The target is CTP:molybdopterin cytidylyltransferase from Cyanophyceae.

Target sequence: MGTAKQLLPYQGRSLLRYMAEVALASRCSSVVVVLGAHVDRTRLEIRDLPVQTIENPHWSSGVGSSIQAGVQQITAQPLDAIIVMLCDQPLVTSANLNQLIESYQATQPSVIASAYADTLGVPALFSHQLFPDLLRLSPNEGAKHLIKQYRDRVDSISFPKGAIDLDTPEDYQRLHSNLHSL

Starting minibinder: MRRRRRRRGWGGAAIDILYVGSSPASKLAYIAFLAEELRRSDDPEEQERLMRMIERTARMLAEFLRRRRR

Co-folded model of the target and the binder:
């Protein structure tokens, strides 16, 4: 269907806006939102938030193109690391993001991934040493591809709720029903 | 018969990239970047947003420095 799931209502705001606010409530230094499809609507959802926005005109090539666009724009600055997160994991919290940041501050590993559903994935932290590798992602591949490549040098943080994502209208209905069960 | 889910997916959804600076130098460099963007902007709404980003980053820099002094 034509509904962009990032624009679905979630806790009184769009999913896109909700997830950006979760990021802003973390101890990250700053938040960059890379916009793809439906930019005329998505920009409005977050235009008042203290985030930087990047429009990726090549979004149809795949999620890797959006990661590349975001990393390319920000690698011109002295950064220690980045976290990549998607807006379809509504149970990610600022505390989860802070665990990634604190683990990086403690030992400065190259990659820290979230562990759920017998796999490693996003939200994931990549040190600046990995920025060239992020820039070389195939446009149709996500951060998980790079995590898999570095698996013997990847730290992980258990996050079982990360397995819950919004892929289908049925997923949204289940999550919405759970929120209203009180 | 193929059992592929036709995920139109998520191609095109926004992603969030969170900057992580573990040092005062990184936070200060980000403030300098935002200040230059603010200087180049002639849009009042963009200026307001950039100012809030600078304020947030400065607050975090101050908190980081206080914790480090212990």
């Amino acid at each position: 269907m034509g509904t962009a799931k990032q624009l679905l209502p979630y806790q009184g705001r769009s999913l896109l806006r909700y997830m950006a606010e979760v990021a802003l409530a973390s101890r990250c230094s700053s938040v960059v939102v890379v916009l793809g499809a439906h930019v005329d609507r998505t920009r409005l959802e977050i235009r008042d938030l203290p985030v930087q926005t990047i429009e990726n005109p090549h979004w149809s090539s795949g999620v890797g193109s959006s990661i590349q666009a975001g990393v390319q724009q920000i690698t011109a600055q002295p950064l220690d690391a980045i976290i990549v997160m998607l807006c379809d994991q509504p149970l990610v919290t600022s505390a989860n993001l802070n665990q990634l940041i604190e683990s990086y501050q403690a030992t400065q590993p190259s990659v820290i991934a979230s562990a759920y559903a017998d796999t490693l994935g996003v939200p994931a932290l990549f040190s600046h040493q990995l920025f060239p590798d992020l820039l070389r992602l195939s446009p149709n591949e996500g951060a998980k591809h790079l995590i898999k490549q570095y698996r013997d040098r990847v730290d992980s943080i258990s996050f079982p709720k990360g397995a819950i994502d919004l892929d289908t209208p049925e997923d949204y209905q289940r999550l919405h029903s759970n929120l209203h069960s009180l | 018969m193929r059992r592929r889910r036709r995920r139109r997916g998520w191609g095109g959804a926004a992603i969030d990239i969170l900057y992580v600076g573990s040092s005062p130098a990184s936070k200060l460099a980000y403030i300098a970047f935002l200040a230059e963007e603010l200087r180049r902007s002639d849009d009042p709404e963009e200026q307001e947003r950039l100012m809030r980003m600078i304020e947030r980053t400065a607050r975090m820099l101050a908190e980081f420095l206080r914790r480090r002094r212990r």

All structures and binding changes described here were predicted by computation, and none was measured experimentally.

Trial 1 changed the starting binder from L to F at position 18, Y to W at 19 and R to T at 52. In the binder's strand, L18 had packed against target A23, C28, I83 and L97, and Y19 against S30, V32 and I74; helical R52 had hydrogen-bonded to the target's D48 backbone. The set was predicted to disfavor complex formation. F18 traded target C28 and L97 for V31 and M85, and the S29 and D48 backbone bonds disappeared. The larger rings may have fitted poorly.

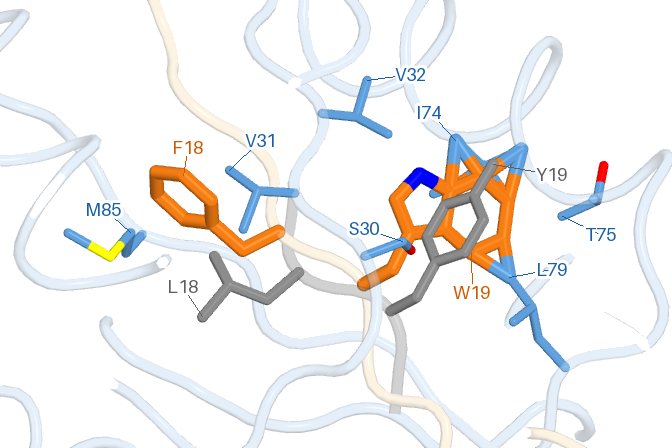
Y19W and L18F near target V31, V32, I74 and M85, with old side chains gray, new ones orange and target residues blue. These views use one predicted model apiece and draw its polar contacts as dashes; the description keeps to bonds found in a majority of the models.

Trial 2 introduced I to M at position 15, L to Y at 18 and S to E at 22. Binder loop residue I15 had rested on target V34, S66, I67 and L86, L18 had filled the A23/I83 pocket, and S22 had bonded to D80. With these substitutions, the binder became a far weaker one in the model. It could not be placed reliably, so any cause is conjecture, though glutamate beside the acidic D80 is a suspect.

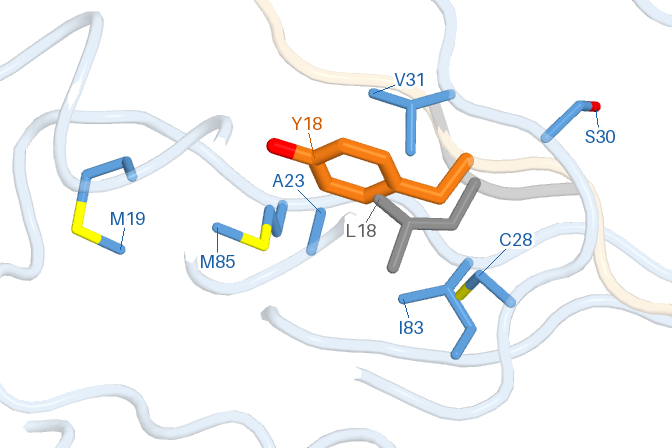
L18Y among target A23, C28, I83 and M85.

Trial 3 combined I to V at position 15, Y to I at 19 and R to H at 56. Binder I15 and Y19 had backbone bonds to target V34 and S29/S30, respectively, while helical R56 bonded to the backbone of L24, S26, C28 and S29. Together, the substitutions appeared to disfavor predicted binding. The binder shifted, V15 kept only target L86, and I19 paired with V32. H56 retained just the L24 bond, probably lacking arginine's reach and multiple donors.

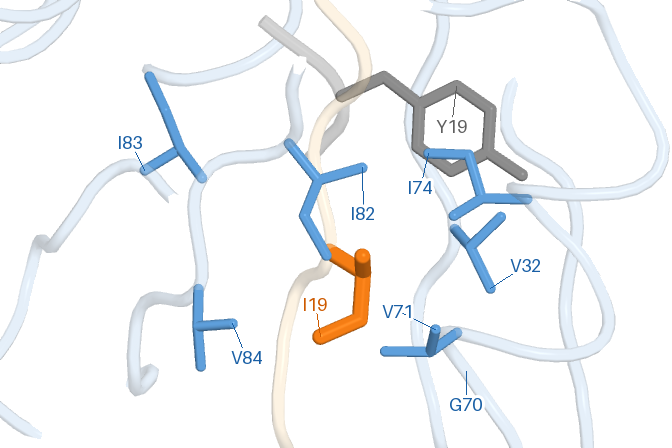
Y19I near target V32, G70, I74 and I82, with the old binder superposed on the new pose.

Trial 4 made R to N at position 8, D to I at 16 and Y to L at 19. Binder R8 had grazed target M1, D16 had lain against M85, and Y19 had covered a patch including I74 and L79. The modelled variant looked like a better binder and became the baseline. I16 added packing on target M19 and A20, L19 kept I74, L79 and its backbone bonds, and N8 made little contact. Replacing a charge with hydrocarbon in a nonpolar site was a plausible, though not isolated, source of the gain.

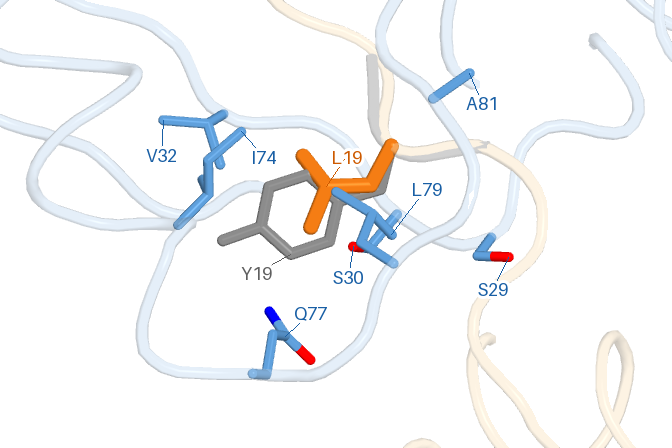
Y19L beside target S30, V32, I74 and L79.

Trial 5 tested A to R at position 13, L to P at 18 and G to L at 21. Binder A13 had brushed target Q6 and C87, L18 sat in its pocket, and G21 had a backbone bond to S29. Carrying these, the binder was expected to bind much like the baseline, which was kept. R13 formed a salt bridge with target D88, and L21 lay on S29 and L79. P18 lost A23 and L97 but still bonded to I83, presumably through its carbonyl. Gains and losses may have cancelled.

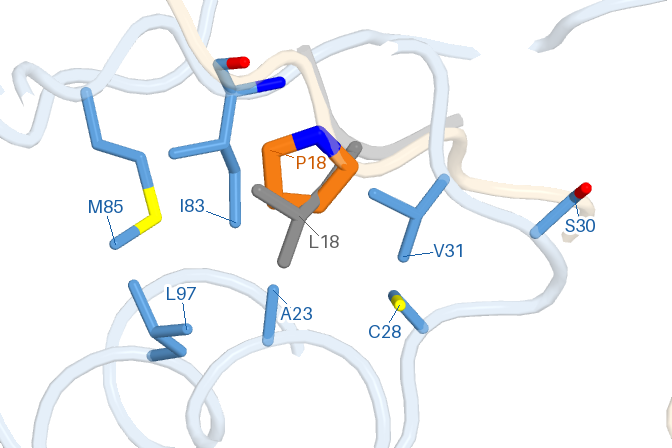
L18P among target A23, C28, I83 and L97.

Trial 6 placed acids on the binder: G to E at position 21, R to D at 56 and R to E at 67. G21 had bonded to target S29, R56 had held the backbone from L24 to S29, and R67 had sat near the like-charged R27. For the complex, this was a predicted affinity-reducing change. The binder moved, D56 and E67 found no lasting partners, and E21 only skimmed target S29 and D80. Aspartate cannot donate hydrogen bonds to backbone carbonyls as arginine does, which likely contributed.

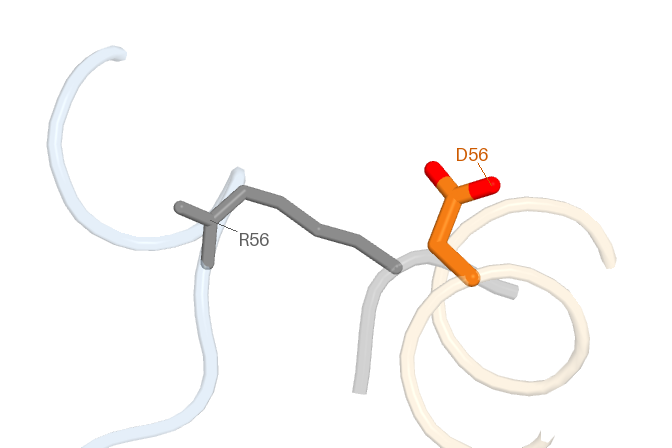
R56D, with the old binder superposed on the new pose and no target residue close enough to draw.

Trial 7 brought R to W at position 4, A to R at 13 and I to V at 15. Binder R4 had only glanced off target K144, A13 had little contact, and I15 packed on V34, S66, I67 and L86. In the prediction, the combination likely disfavored complex formation. W4 spread over target K5, L8 and L166 to P169, while R13 bridged to D88 but approached the positive K5. V15 gave up packing on V34 and L86, so the new peripheral contacts perhaps failed to repay losses near the strand.

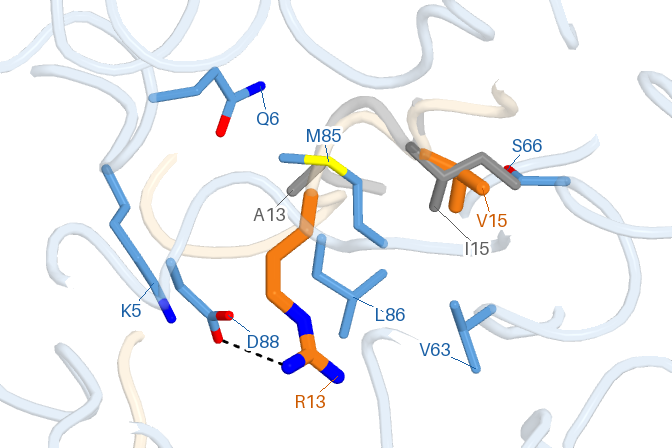
I15V and A13R near target K5, S66, L86 and D88.

Trial 8 changed G to H at position 9, G to W at 12 and R to I at 56. Binder G9 had no consistent partner, G12 paired with the target's A37 backbone, and R56 bonded around L24 to S29. Once these were introduced, the computed binding became far weaker. No dependable arrangement emerged. Isoleucine cannot make the arginine's side-chain bonds, and replacing the glycines may have strained the approach to the binder's strand.

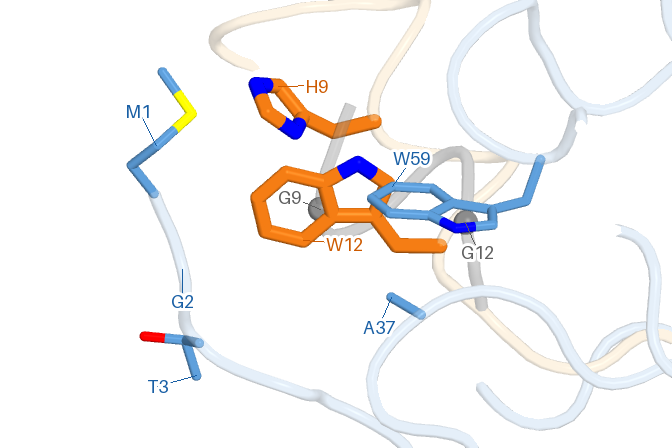
G12W and G9H near target M1, T3, A37 and W59.

Trial 9 joined I to V at position 15 with G to E at 21 and S to M at 26. Binder I15 had packed near target V34, while G21 and helical S26 had bonded to S29 and the P78 backbone, respectively. As a group, they appeared to disfavor modelled binding strongly. V15 kept most of its contacts, but E21 and M26 lost those bonds and only skirted the surface near target Q105. Placing E21 by the target's D80 may have added repulsion.

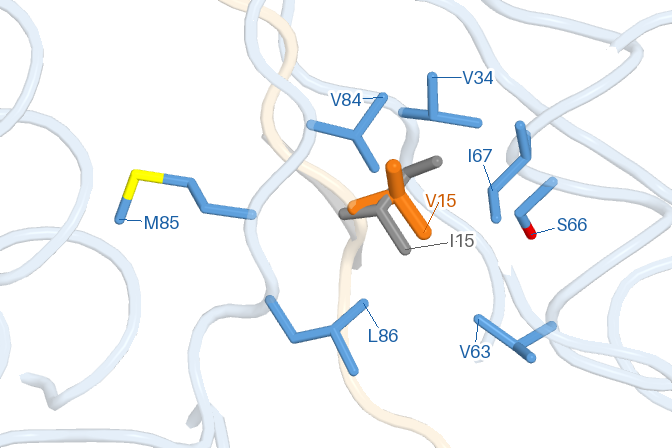
I15V among target V34, S66, I67 and L86.

Trial 10 put aromatics into the binder's helices: S to F at position 26, M to Y at 60 and R to Y at 67. S26 had bonded to target P78, M60 had packed on S29, and R67 had neighbored R27. This variant looked like a worse binder than the baseline in the model. The binder shifted, none of the rings packed appreciably, and binder E45 lost its salt bridge to target R47. These sites seemed to offer no pocket for a ring.

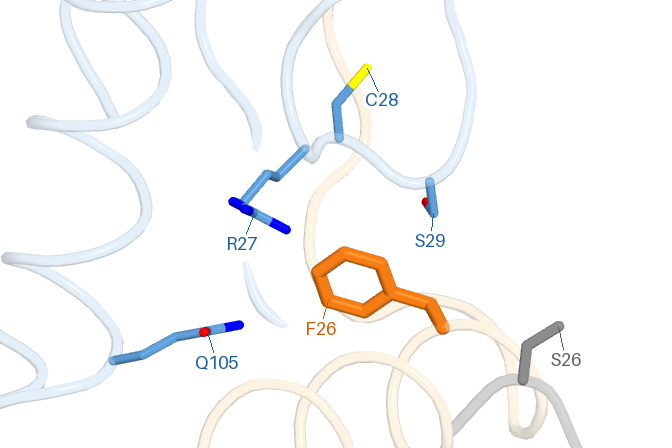
S26F near target R27, S29 and Q105, with the old binder superposed on the new pose.

Trial 11 made R to E at positions 2 and 7, and S to T at 26. Binder R2 had grazed target D167, R7 had no regular contact, and S26 bonded to P78. Carrying them, the binder was predicted to bind worse than the baseline. Neither glutamate engaged the target, and in a displaced pose T26 lay on target S30 without the P78 bond. Threonine's extra methyl may have mattered, but the charge reversals could also have been responsible.

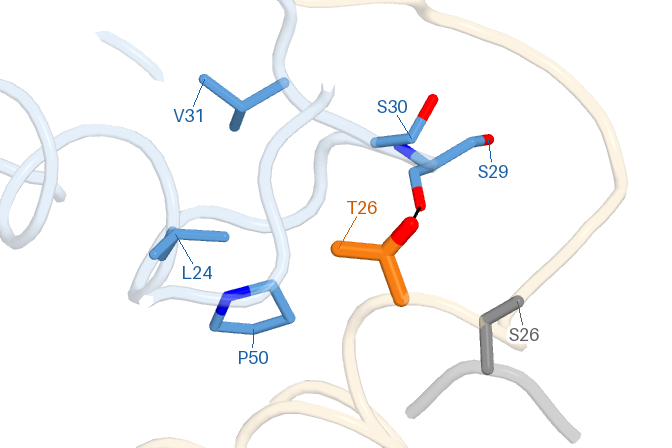
T26 from S26T near target S29, S30 and P50, with the old binder superposed on the new pose.

Trial 12 introduced W to R at position 10, I to V at 15 and L to P at 18. Binder W10 had packed on target K5, Q6 and D88, while I15 and L18 occupied their hydrophobic sites. The computed change was about affinity-neutral, and the baseline stood. R10 let go of the target, but V15 and P18 kept their backbone bonds to V34 and I83. W10 thus seemed dispensable, and valine at 15 alone was unlikely to explain the earlier losses.

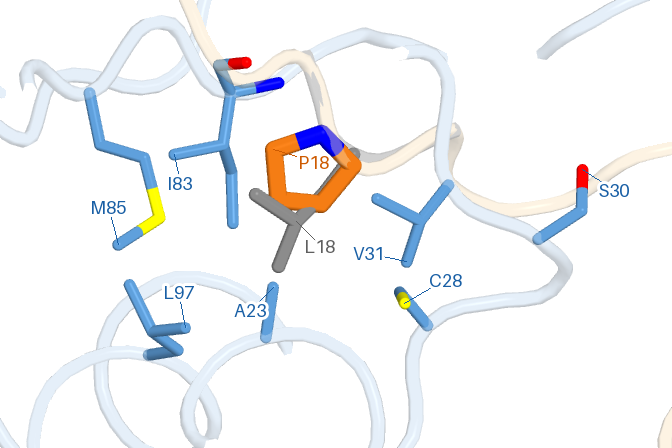
L18P beside target C28, I83 and M85.

Trial 13 combined L to P at position 18, V to E at 20 and R to E at 67. Binder L18 and V20 had backbone bonds to target I83 and D80/A81, V20 also packed around A81 and I101, and R67 lay near R27. The set was expected to disfavor complex formation. The strand slipped, leaving P18 on target S30, V32 and L79, E20 on L79, and E67 unengaged. Since proline had been tolerated twice, a charge in valine's nonpolar site was the likelier cause.

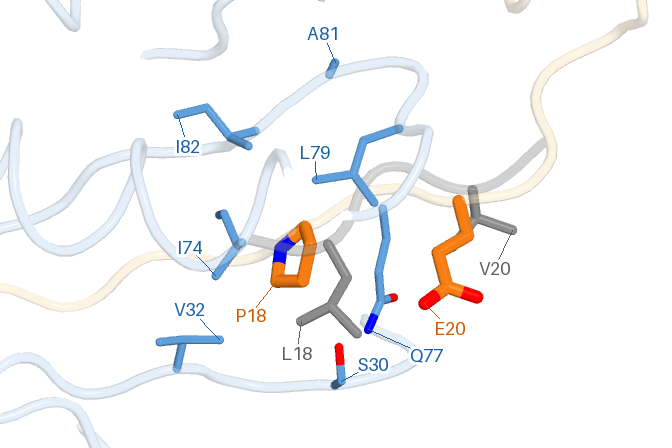
L18P and V20E near target S30, V32 and L79, with the old binder superposed on the new pose.

Trial 14 tested G to A at position 11, I to V at 16 and R to Y at 67. Binder G11 had brushed target W59, I16 had packed on M19, A20 and M85, and R67 had been close to R27. With these in place, the binder became a weaker one by prediction. The pose moved, A11 stayed marginal and Y67 had no stable partner. V16 kept only target M85, suggesting that isoleucine's additional reach had been useful.

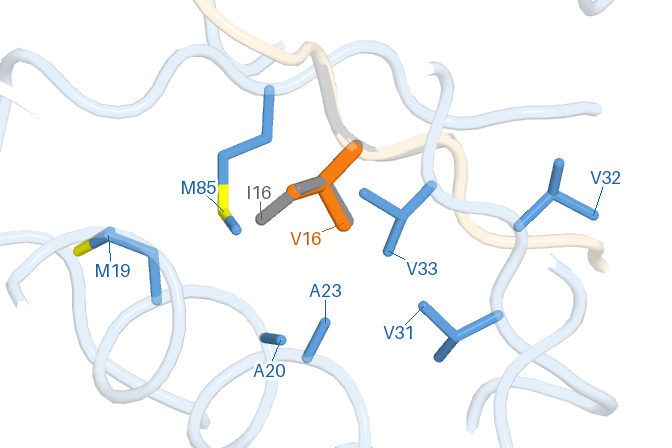
I16V near target M19, A20 and M85.

Trial 15 made R to A at position 2, R to W at 4 and G to L at 21. Binder R2 and R4 had lightly touched target D167 and K144, and G21 had offered only a backbone bond to S29. Taken together, the substitutions appeared to favor predicted binding, and this became the baseline. A2 was free and W4 rested on target D167. L21 now packed on target C28, A81, I101 and Y104 and paired with the D80/A81 backbone.

The binder's strand had slid by one residue: I16 took over the former site of I15, L19 that of L18, and L21 that of V20. A fuller fit in that pocket may explain the gain. However, L21 and W4 had each appeared earlier without an improvement, so the benefit seemed to depend on context.

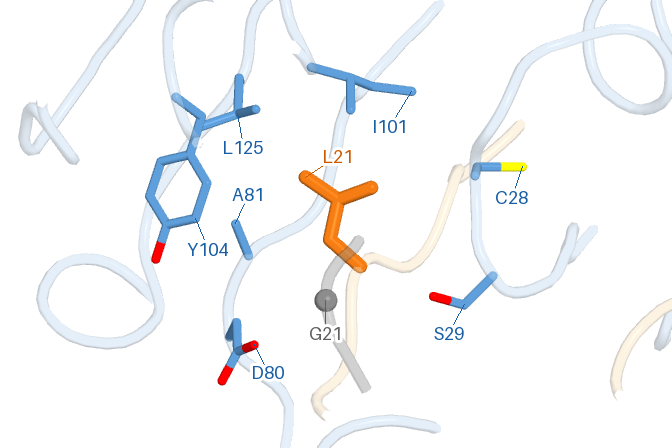
G21L among target C28, A81, I101 and Y104.

Trial 16 changed R to A at position 7, A to V at 14 and L to P at 18. Binder R7 and A14 had no persistent contacts, whereas L18 now paired with target V32 and packed on G70, I74 and V84. The modelled variant looked like a far worse binder than the baseline. It docked differently, with A7 on target W59, V14 on S66 and I67, and P18 on S30, V32 and L79. Proline lacks a backbone NH, which the new register may have required at 18.

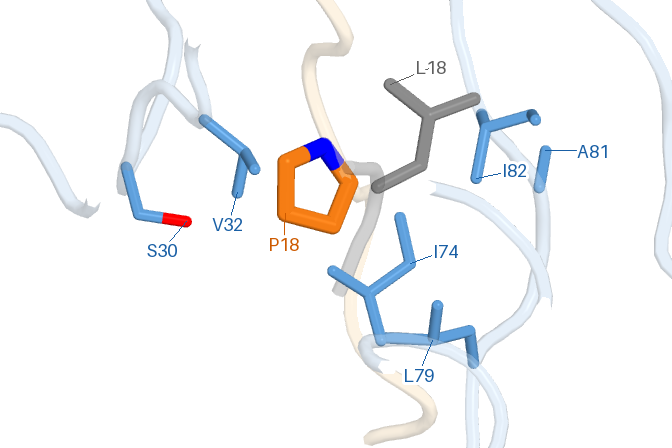
L18P near target S30, V32 and L79, with the old binder superposed on the new pose.

The best design came from trial 15 and was predicted to bind far better than the start. It carried A2, W4, N8, I16, L19 and L21.

Final sequence: MARWRRRNGWGGAAIIILLVLSSPASKLAYIAFLAEELRRSDDPEEQERLMRMIERTARMLAEFLRRRRR

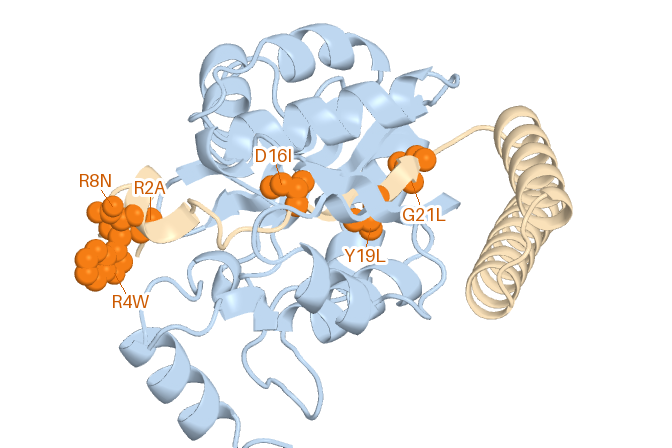
The final complex, with the target pale blue, the binder pale orange and side chains that differ from the start as orange spheres.

The predictions favored a hydrophobic binder strand hydrogen-bonded to two target segments, S29 to V34 and D80 to C87. In the final register, aliphatic side chains carried this interface: I15 against target L16 and T42, I16 against V63, I67 and L86, I17 against M19 and M85, and L18 against G70, I74 and V84. Binder L19 filled the target's A23/I83/L97 pocket, V20 lay on L79, and L21 reached I101 and Y104.

Outside the strand, the predictions favored keeping a small hydroxyl at binder position 26 for the target's P78 backbone and arginine at 56 for the backbone from L24 to S29. Binder E45 and R52 added salt bridges to target R47 and D48. Every variant replacing S26, R56 or R67 fared worse, although the contacts did not explain this for R67, which sat near a like charge.

The predictions argued against acids at binder positions 20 to 22 near target D80, larger aromatics at 18 and 19, and proline at 18 in the final register. Because substitutions always came in groups, these preferences remain inferences.